Student: The target is a Rieske domain-containing protein from Bacteroidota.

Target sequence: MNKNSHLILFIILLNLCCNKDEFNFPDTNVNFFIYPNNPSSEGLHFPGGTLNIEGGVNGIIIFHDYLDNYIAYDRACTNNPLLSCEQVNLDTESVNILKCNCCPSNYLIFDGSVVNGPAQNSLKRYNTSFDGIVLRIFN

Starting binder: MKKIDLKKLKIPDDLSESDKKALEFAKKNADKYLIYQKGDRYLLVFKDDPSKYYVINGNENGGRMYFEDGKFKEVAEAQ

This is the structural model for those sequences.
Amino acid sequence: MNKNSHLILFIILLNLCCNKDEFNFPDTNVNFFIYPNNPSSEGLHFPGGTLNIEGGVNGIIIFHDYLDNYIAYDRACTNNPLLSCEQVNLDTESVNILKCNCCPSNYLIFDGSVVNGPAQNSLKRYNTSFDGIVLRIFN
Amino acid sequence: MKKIDLKKLKIPDDLSESDKKALEFAKKNADKYLIYQKGDRYLLVFKDDPSKYYVINGNENGGRMYFEDGKFKEVAEAQ
């Protein structure tokens, strides 16, 4: 094999490696309206708090972050998001950590990134829009 | 808020001296921190303990940490 054939083979192999581990999060429609300052949303009243709502693949967790924004994640653990037990909650031992109910995966609440596997992908994050009264969560 | 690159952050001139010194210290130790930004405020988080955070330009609500004597210290009574 000449030098040009080895270079072409190397480029092809690199492209195949890049495509092998594509993560597919299930599709769902999300369009919710929350009033963060209402009594029913007590968990969102102060920075550091959360609120769980129904929706998405396996529930939605809303975080009032320490820069006074709202972040929304699907609670489906990305290790196996189609299994109902694969659901994240606030960890009772580690502040600002989301932990899966049925596998050892945990995530940083600030950006949804994996802190500890087996999950390899960040939590699904939804768009948020807040006008001072109504928080919209959507995709 | 948006995750940013702490090593490349240009520290704003209009921060308090304490916040400037905190960011200078964090940049020298950037492998130990994550940093996020929204507008003119920053959230600095300890990678090894995310319960430890410091808000730059945060007014009186600066977080679980404060910066004094060249180091981060924990806020008392933060339980």

Tutor: Every structure and binding outcome here comes from computation, not measurement.

Student: What would you expect if Y36→E/K38→Y were applied to the binder, together with V55→A?

Tutor: Expect much weaker binding, as no reliable complex is predicted. In the starting design, our template, Y36 on the binder's first strand lies against target F110 and D111 and hydrogen-bonds to D111. Nearby K38 rests on target L67 and N69, while V55, on the third strand, only grazes the target. Glutamate would replace a ring with a negative charge beside an aspartate, a plausible problem, but the changes can't be separated.

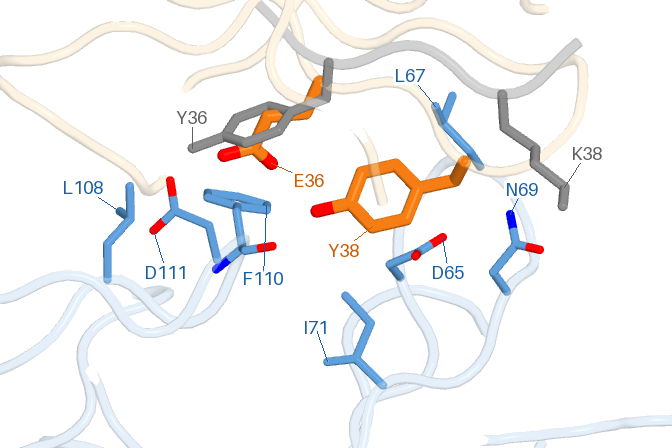
K38→Y/Y36→E laid onto the earlier pose near target L67, N69, F110 and D111, with old side chains gray, new ones orange and target residues blue. Here and below, any dashes link polar atoms that lie close in one sampled model; only those that persist from model to model count as bonds in the text.

Student: If K38→S were made alone, would the binder lose grip?

Tutor: No, its predicted grip tightens, and this becomes the template. Serine keeps the contact with target L67 and hydrogen-bonds to N69, which lysine merely leaned on. The backbone of binder M1 also gains a hydrogen bond to target R125. A short polar side chain seems to suit this spot.

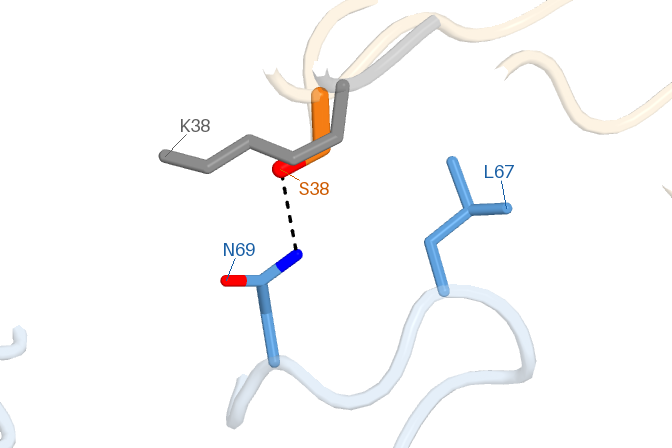
K38→S beside target L67 and N69.

Student: After G62→P, does binding go down?

Tutor: No, it stays about level in the prediction. Neither glycine nor proline makes lasting contact with the target from this loop, so the template keeps G62.

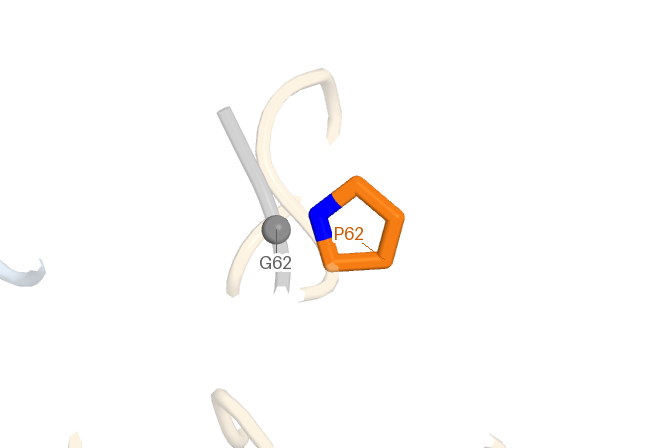
G62→P, with no target residue close enough to be drawn.

Student: Does Y33→F/Y53→I/G63→S help or hurt?

Tutor: It helps predicted binding, and all three changes enter the template. On the binder's third strand, Y53 touches target Y66, whereas isoleucine reaches both Y66 and F110. A branched hydrocarbon may fit better between those rings. Binder positions 33 and 63 make no steady contact before or after, though they could contribute indirectly.

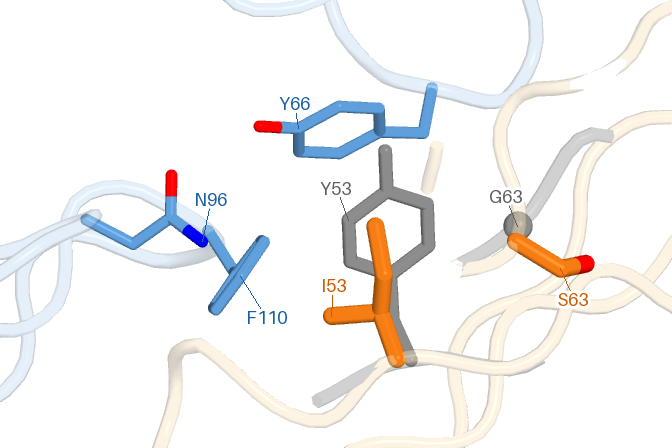
Y53→I/G63→S with target Y66, N96 and F110.

Student: If M1→I/S38→F/G62→W were made, would binding suffer?

Tutor: Yes, severely: the prediction finds no convincing arrangement. In the template, M1 lies across target D65, L67, I71 and F110, and a branched isoleucine might not follow the same path. Phenylalanine cannot make serine's hydrogen bond to target N69, and tryptophan adds bulk where glycine just brushes target Y66. Any of these could matter.

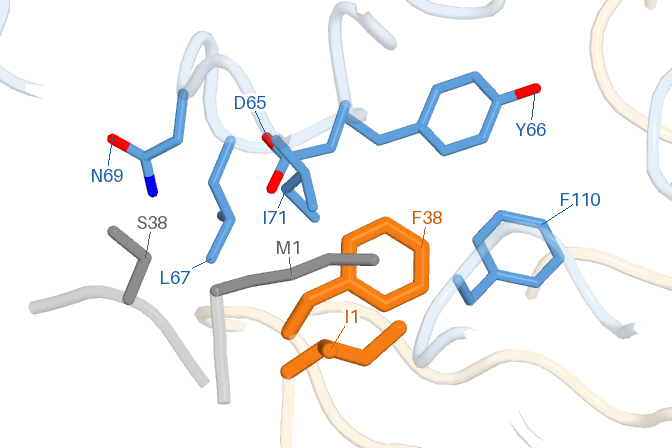
M1→I/S38→F with target D65, L67, N69, I71 and F110.

Student: Would K52→L/E60→P/Y66→K on the binder help or hurt the interaction?

Tutor: Neither, really, by the prediction, so the template stands. Proline removes the negative charge that binder E60 holds near target D68, but forms no contact itself. Binder positions 52 and 66 stay off the interface. Relieving that repulsion brings no net gain in this combination.

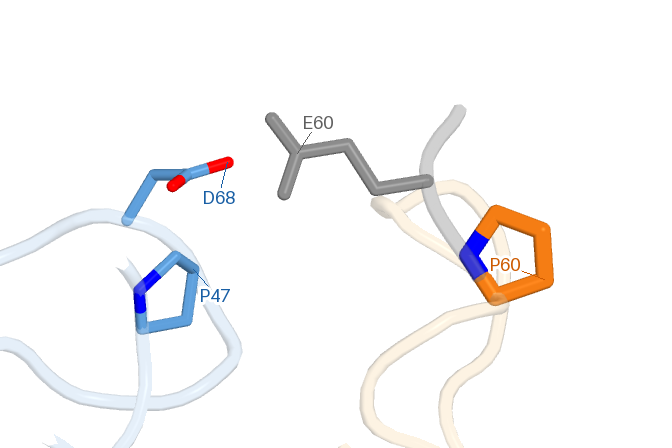
E60→P with target P47 and D68.

Student: What would you expect from K32→E/F46→L/E60→P/G62→P?

Tutor: Expect stronger binding, probably, and this is the new template. The repulsion from target D68 goes again, and this time binder P62 settles against target P47 and Y66. Binder P50 gains contact with target F110, although R41 loses its salt bridge to target D68. Positions 32 and 46 make no steady contact.

Each proline has appeared in a variant with no gain, so perhaps they shape the loop jointly, or depend on other changes.

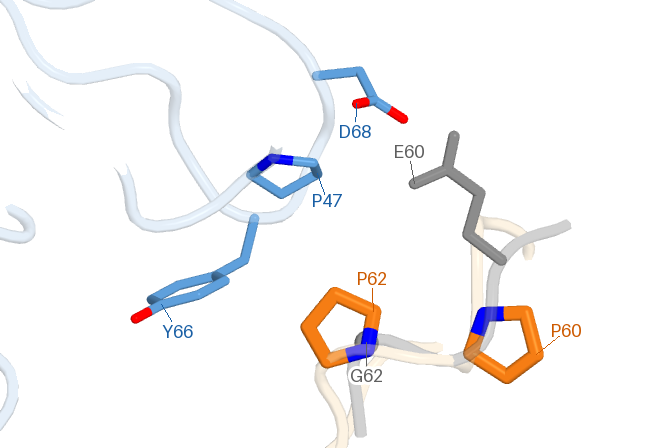
G62→P/E60→P with target P47, Y66 and D68.

Student: Would the Y36→Q/L43→F/S51→E variant lose grip?

Tutor: Yes, its predicted grip loosens drastically, with no dependable complex. In the template, L43 on the second strand nestles among target Y66, L67 and F110, where a ring may not fit. The variant also gives up the ring of Y36 and puts a charge where loop residue S51 meets the hydrophobic target V95.

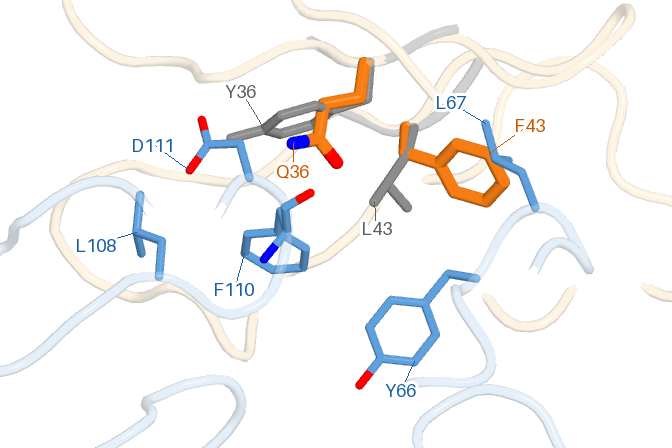
Y36→Q/L43→F laid onto the earlier pose near target Y66, L67, F110 and D111.

Student: With only L43→Y, does binding go down?

Tutor: Yes, predicted binding falls steeply, and again no trustworthy complex emerges. Here one change is enough. Leucine's compact, nonpolar side chain apparently matches the space among target Y66, L67 and F110, whereas tyrosine would have to fit both a rigid ring and a hydroxyl there.

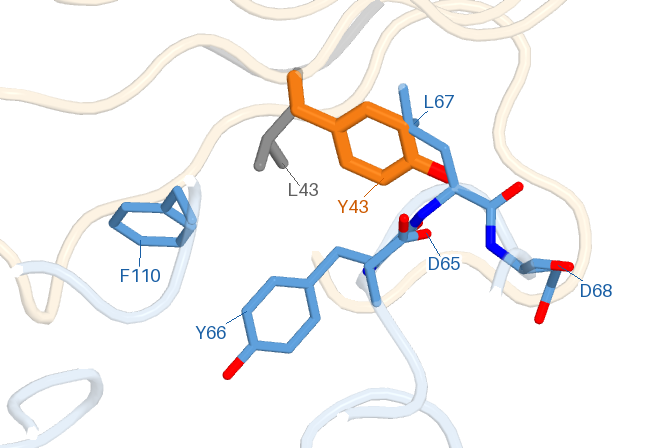
L43→Y laid onto the earlier pose near target Y66, L67 and F110.

Student: Does L34→W/R41→Q/Y42→F/V55→Y help or hurt?

Tutor: It hurts badly in the prediction, despite some new contacts. W34 now leans on target L108, Y55 meets target Y66 and L67 and hydrogen-bonds to the Y66 backbone, and binder K3 pairs with target D111. Position 42 remains marginal.

However, template R41 lies along target L67 and hydrogen-bonds to its backbone, while glutamine scarcely reaches it. Also lost are the links from binder M1 to target R125, P50 to F110, and P62 to P47. Added bulk at the edges may unsettle the overall fit.

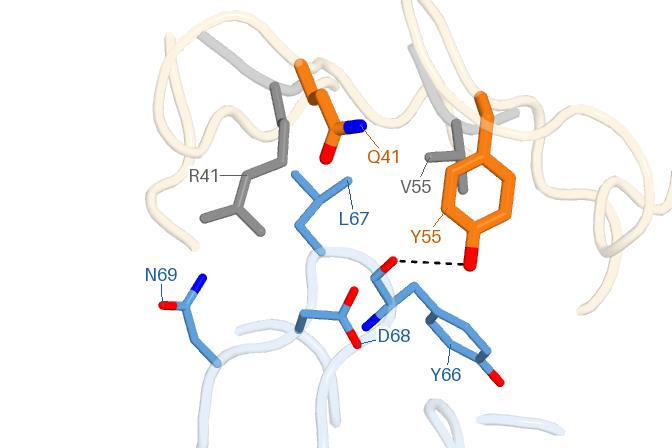
V55→Y/R41→Q with target Y66, L67, D68 and N69.

Student: If K3→L/Y36→F/I53→Y/P62→E were made, would binding suffer?

Tutor: Yes, predicted binding suffers greatly. F36 still covers target F110 and D111 but has no hydroxyl to bond with D111. Y53 loses isoleucine's contact with target F110, and E62 trades proline's packing for a like charge near target D68. Position 3 hardly touches either way. Binder R41 regains its salt bridge to target D68 but loses its hydrogen bond to the L67 backbone.

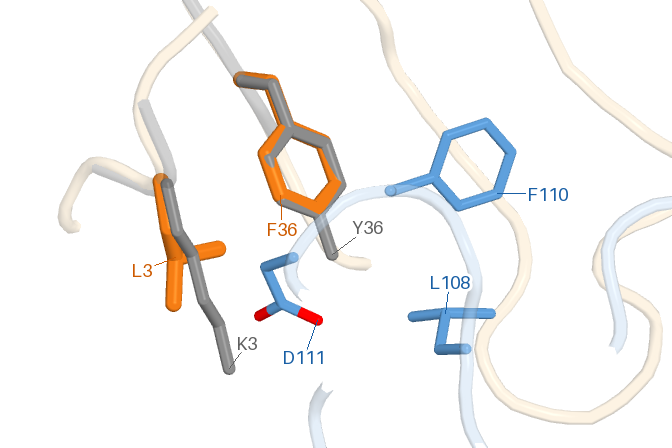
Y36→F/K3→L with target L108, F110 and D111.

Student: Would Y36→F/S38→A/Y42→F help or hurt the interaction?

Tutor: Hurt, by a wide predicted margin. Each change removes a hydroxyl. F36 and A38 still touch the target, but their hydrogen bonds to its D111 and N69 vanish, while position 42 still only skims target L67. Binder M1 also loses its backbone bond to target D65, though K3 gains a salt bridge to D111. This suggests the hydrogen bonds matter, without showing which matters most.

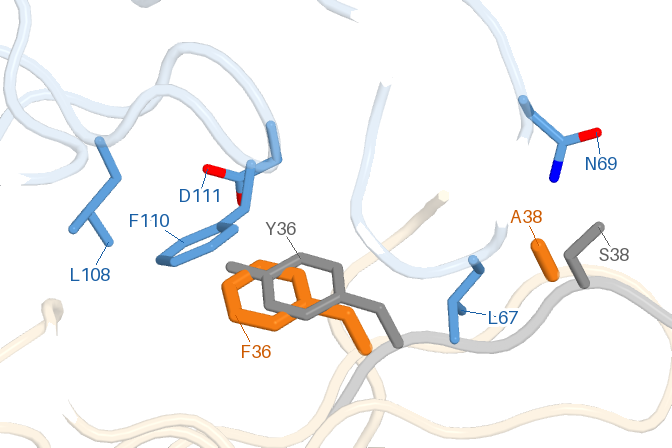
Y36→F/S38→A with target L67, N69, F110 and D111.

Student: What would you expect from S38→A/R41→E/Y42→D/P62→D?

Tutor: Expect far weaker binding, with no credible complex predicted. Alanine cannot bond to target N69, and the variant replaces both R41 along target L67 and P62 against target P47 and Y66. It also adds acidic side chains around a target surface bearing D68, so repulsion is a reasonable suspect.

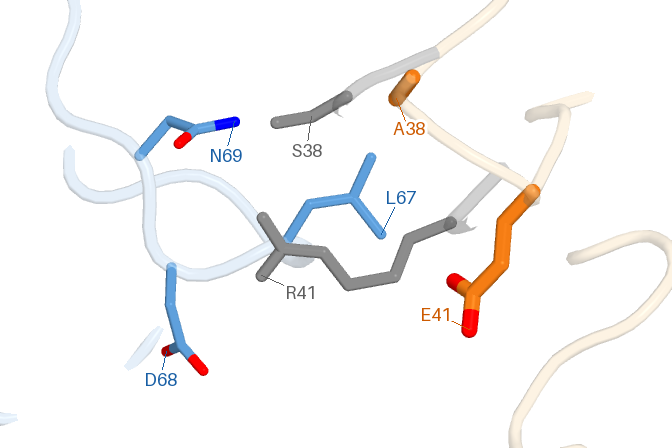
S38→A/R41→E with target L67, D68 and N69.

Student: Would Y36→E/P50→D/I53→Y make the binder lose grip?

Tutor: Yes, the predicted grip weakens sharply, and the binder finds no clear placement. In the template, all three residues touch target F110, and P50 also rests on target L108 while its backbone bonds to N96. Carboxylates are probably poor partners for this hydrophobic patch, and tyrosine at 53 has missed F110 in earlier models.

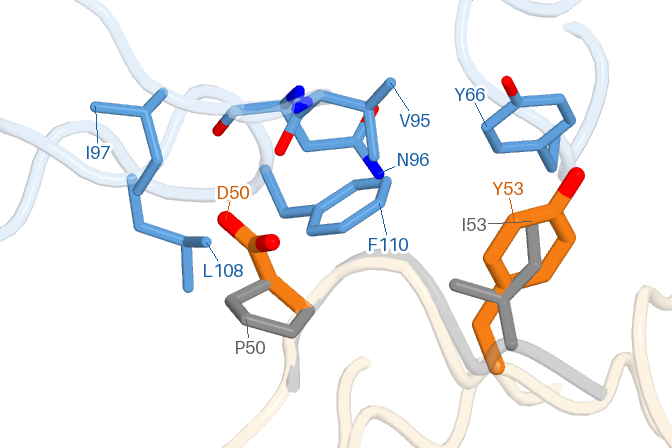
P50→D/I53→Y with target Y66, N96, L108 and F110.

Student: After Y36→K/S51→D/V55→L, does binding go down?

Tutor: Yes, a long way in the prediction, though many contacts form. K36 makes a salt bridge with target D65, and touches F110 and bonds to its backbone. D51 hydrogen-bonds to target S94 and the backbone of V95 and N96, L55 meets target Y66, and binder L34 and R41 gain contacts too.

But position 36 no longer bonds to target D111, and binder M1 leaves target D65 and L67. The new contacts apparently cannot replace those.

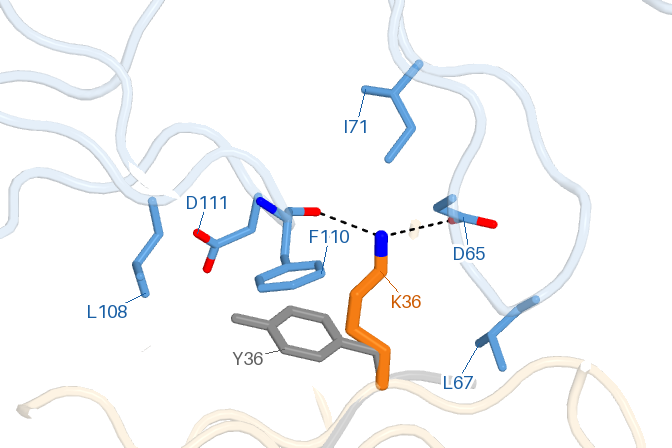
Y36→K with target D65, F110 and D111.

Student: Does Q37→R/P50→E/S51→M/I53→H help or hurt?

Tutor: It hurts predicted binding heavily. E50 makes only glancing contact, and M51 takes over the backbone bond to target N96 and the contact with L108, suggesting that the loop shifts. H53 keeps target Y66 and F110 and bonds to N96, while position 37 remains peripheral.

Elsewhere, binder M1 loses its bonds to target D65 and R125, and P62 leaves target P47. Once more, R41 pairs with target D68 without rescuing the variant.

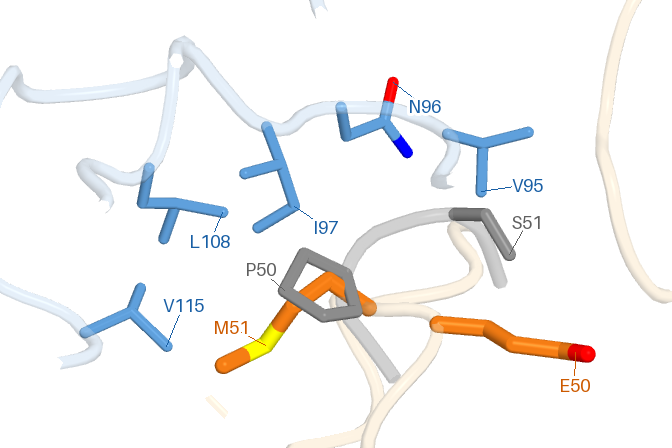
P50→E/S51→M near target V95, N96, L108 and V115, with the old binder laid onto the new pose.

Student: If Y42→V/L43→Y/N59→Q were made, would binding suffer?

Tutor: Yes, greatly, with no well-defined complex predicted. Binder Y42 and N59 only skirt target L67 and D68 in the template. L43→Y has the same effect alone, so it could account for this, and the other changes do not make up for it.

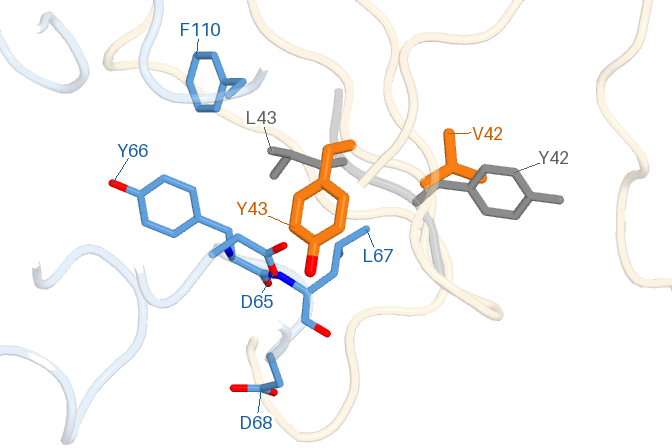
L43→Y/Y42→V laid onto the earlier pose near target Y66, L67, D68 and F110.

Student: Would S38→R/R41→K/L43→W/V55→T help or hurt the interaction?

Tutor: Hurt, and severely: the prediction cannot place the binder with confidence. Tryptophan is bulkier still than the other rings at 43, and arginine puts a long chain where serine bonds to target N69. Lysine may not reproduce R41's bond to the target L67 backbone, while V55 has little contact to lose. Crowding is plausible, but no change is isolated.

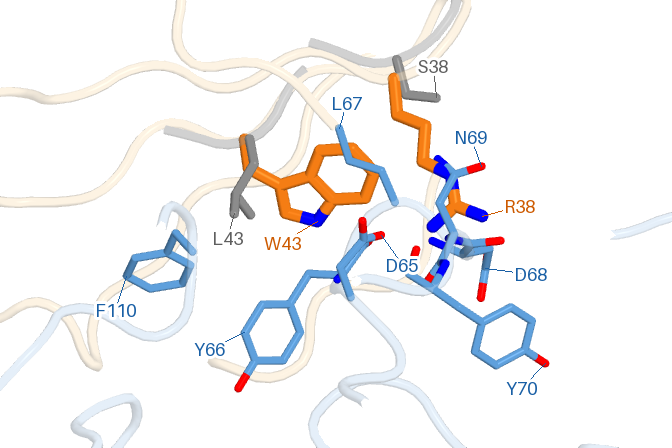
L43→W/S38→R laid onto the earlier pose near target Y66, L67, N69 and F110.

Student: What would you expect from M1→G?

Tutor: Expect weaker binding, likely, though this is no collapse. Glycine keeps the backbone hydrogen bond to target D65, but loses the one to R125 and all of methionine's packing against D65, L67, I71 and F110. Binder P50 and I53 also lose touch with target F110, so the methionine seems to help seat the wider interface.

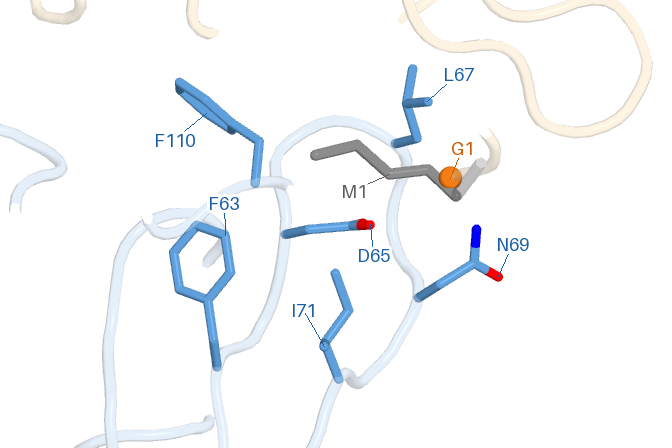
M1→G with target D65, L67, I71 and F110.

Student: Which design is best overall?

Tutor: The template carrying K32→E/Y33→F/K38→S/F46→L/Y53→I/E60→P/G62→P/G63→S. It is predicted to bind far better than the start, with a confidently modelled interface.

Final binder: MKKIDLKKLKIPDDLSESDKKALEFAKKNADEFLIYQSGDRYLLVLKDDPSKIYVINGNPNPSRMYFEDGKFKEVAEAQ

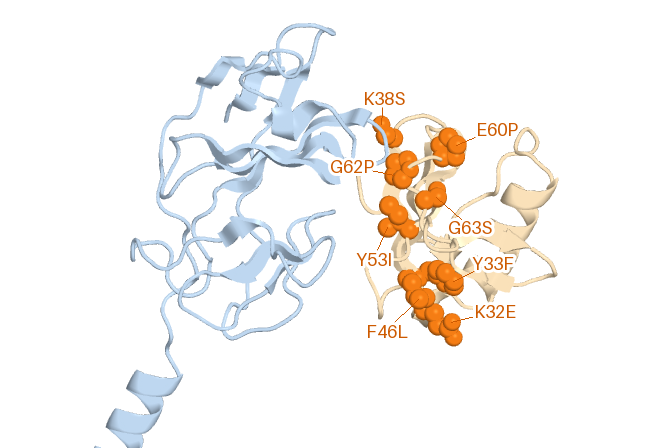
The whole final complex, with the target pale blue, the binder pale orange and side chains that differ from the start as orange spheres.

Student: So what does this target want from a binder?

Tutor: The predictions favor closely fitted nonpolar side chains over target Y66, L67 and F110. On the binder, that means methionine at 1, leucine at 43, valine at 45 and isoleucine at 53, flanked by P50 against target L108 and F110, and P62 against P47 and Y66.

Around these, they favor well-placed hydrogen bonds: binder Y36 to target D111, S38 to N69, R41 to the L67 backbone, the M1 backbone to D65 and R125, and the P50 backbone to N96. Single changes support M1, S38 and L43, while the case for the rest comes from combined changes or modelled contacts.

They disfavor rings at binder position 43, removing the side chain at 1, and variants that lose the hydroxyls at 36 and 38 or put acids at 50 or near target D68. Extra salt bridges and edge contacts bring no predicted gain when the central fit is given up.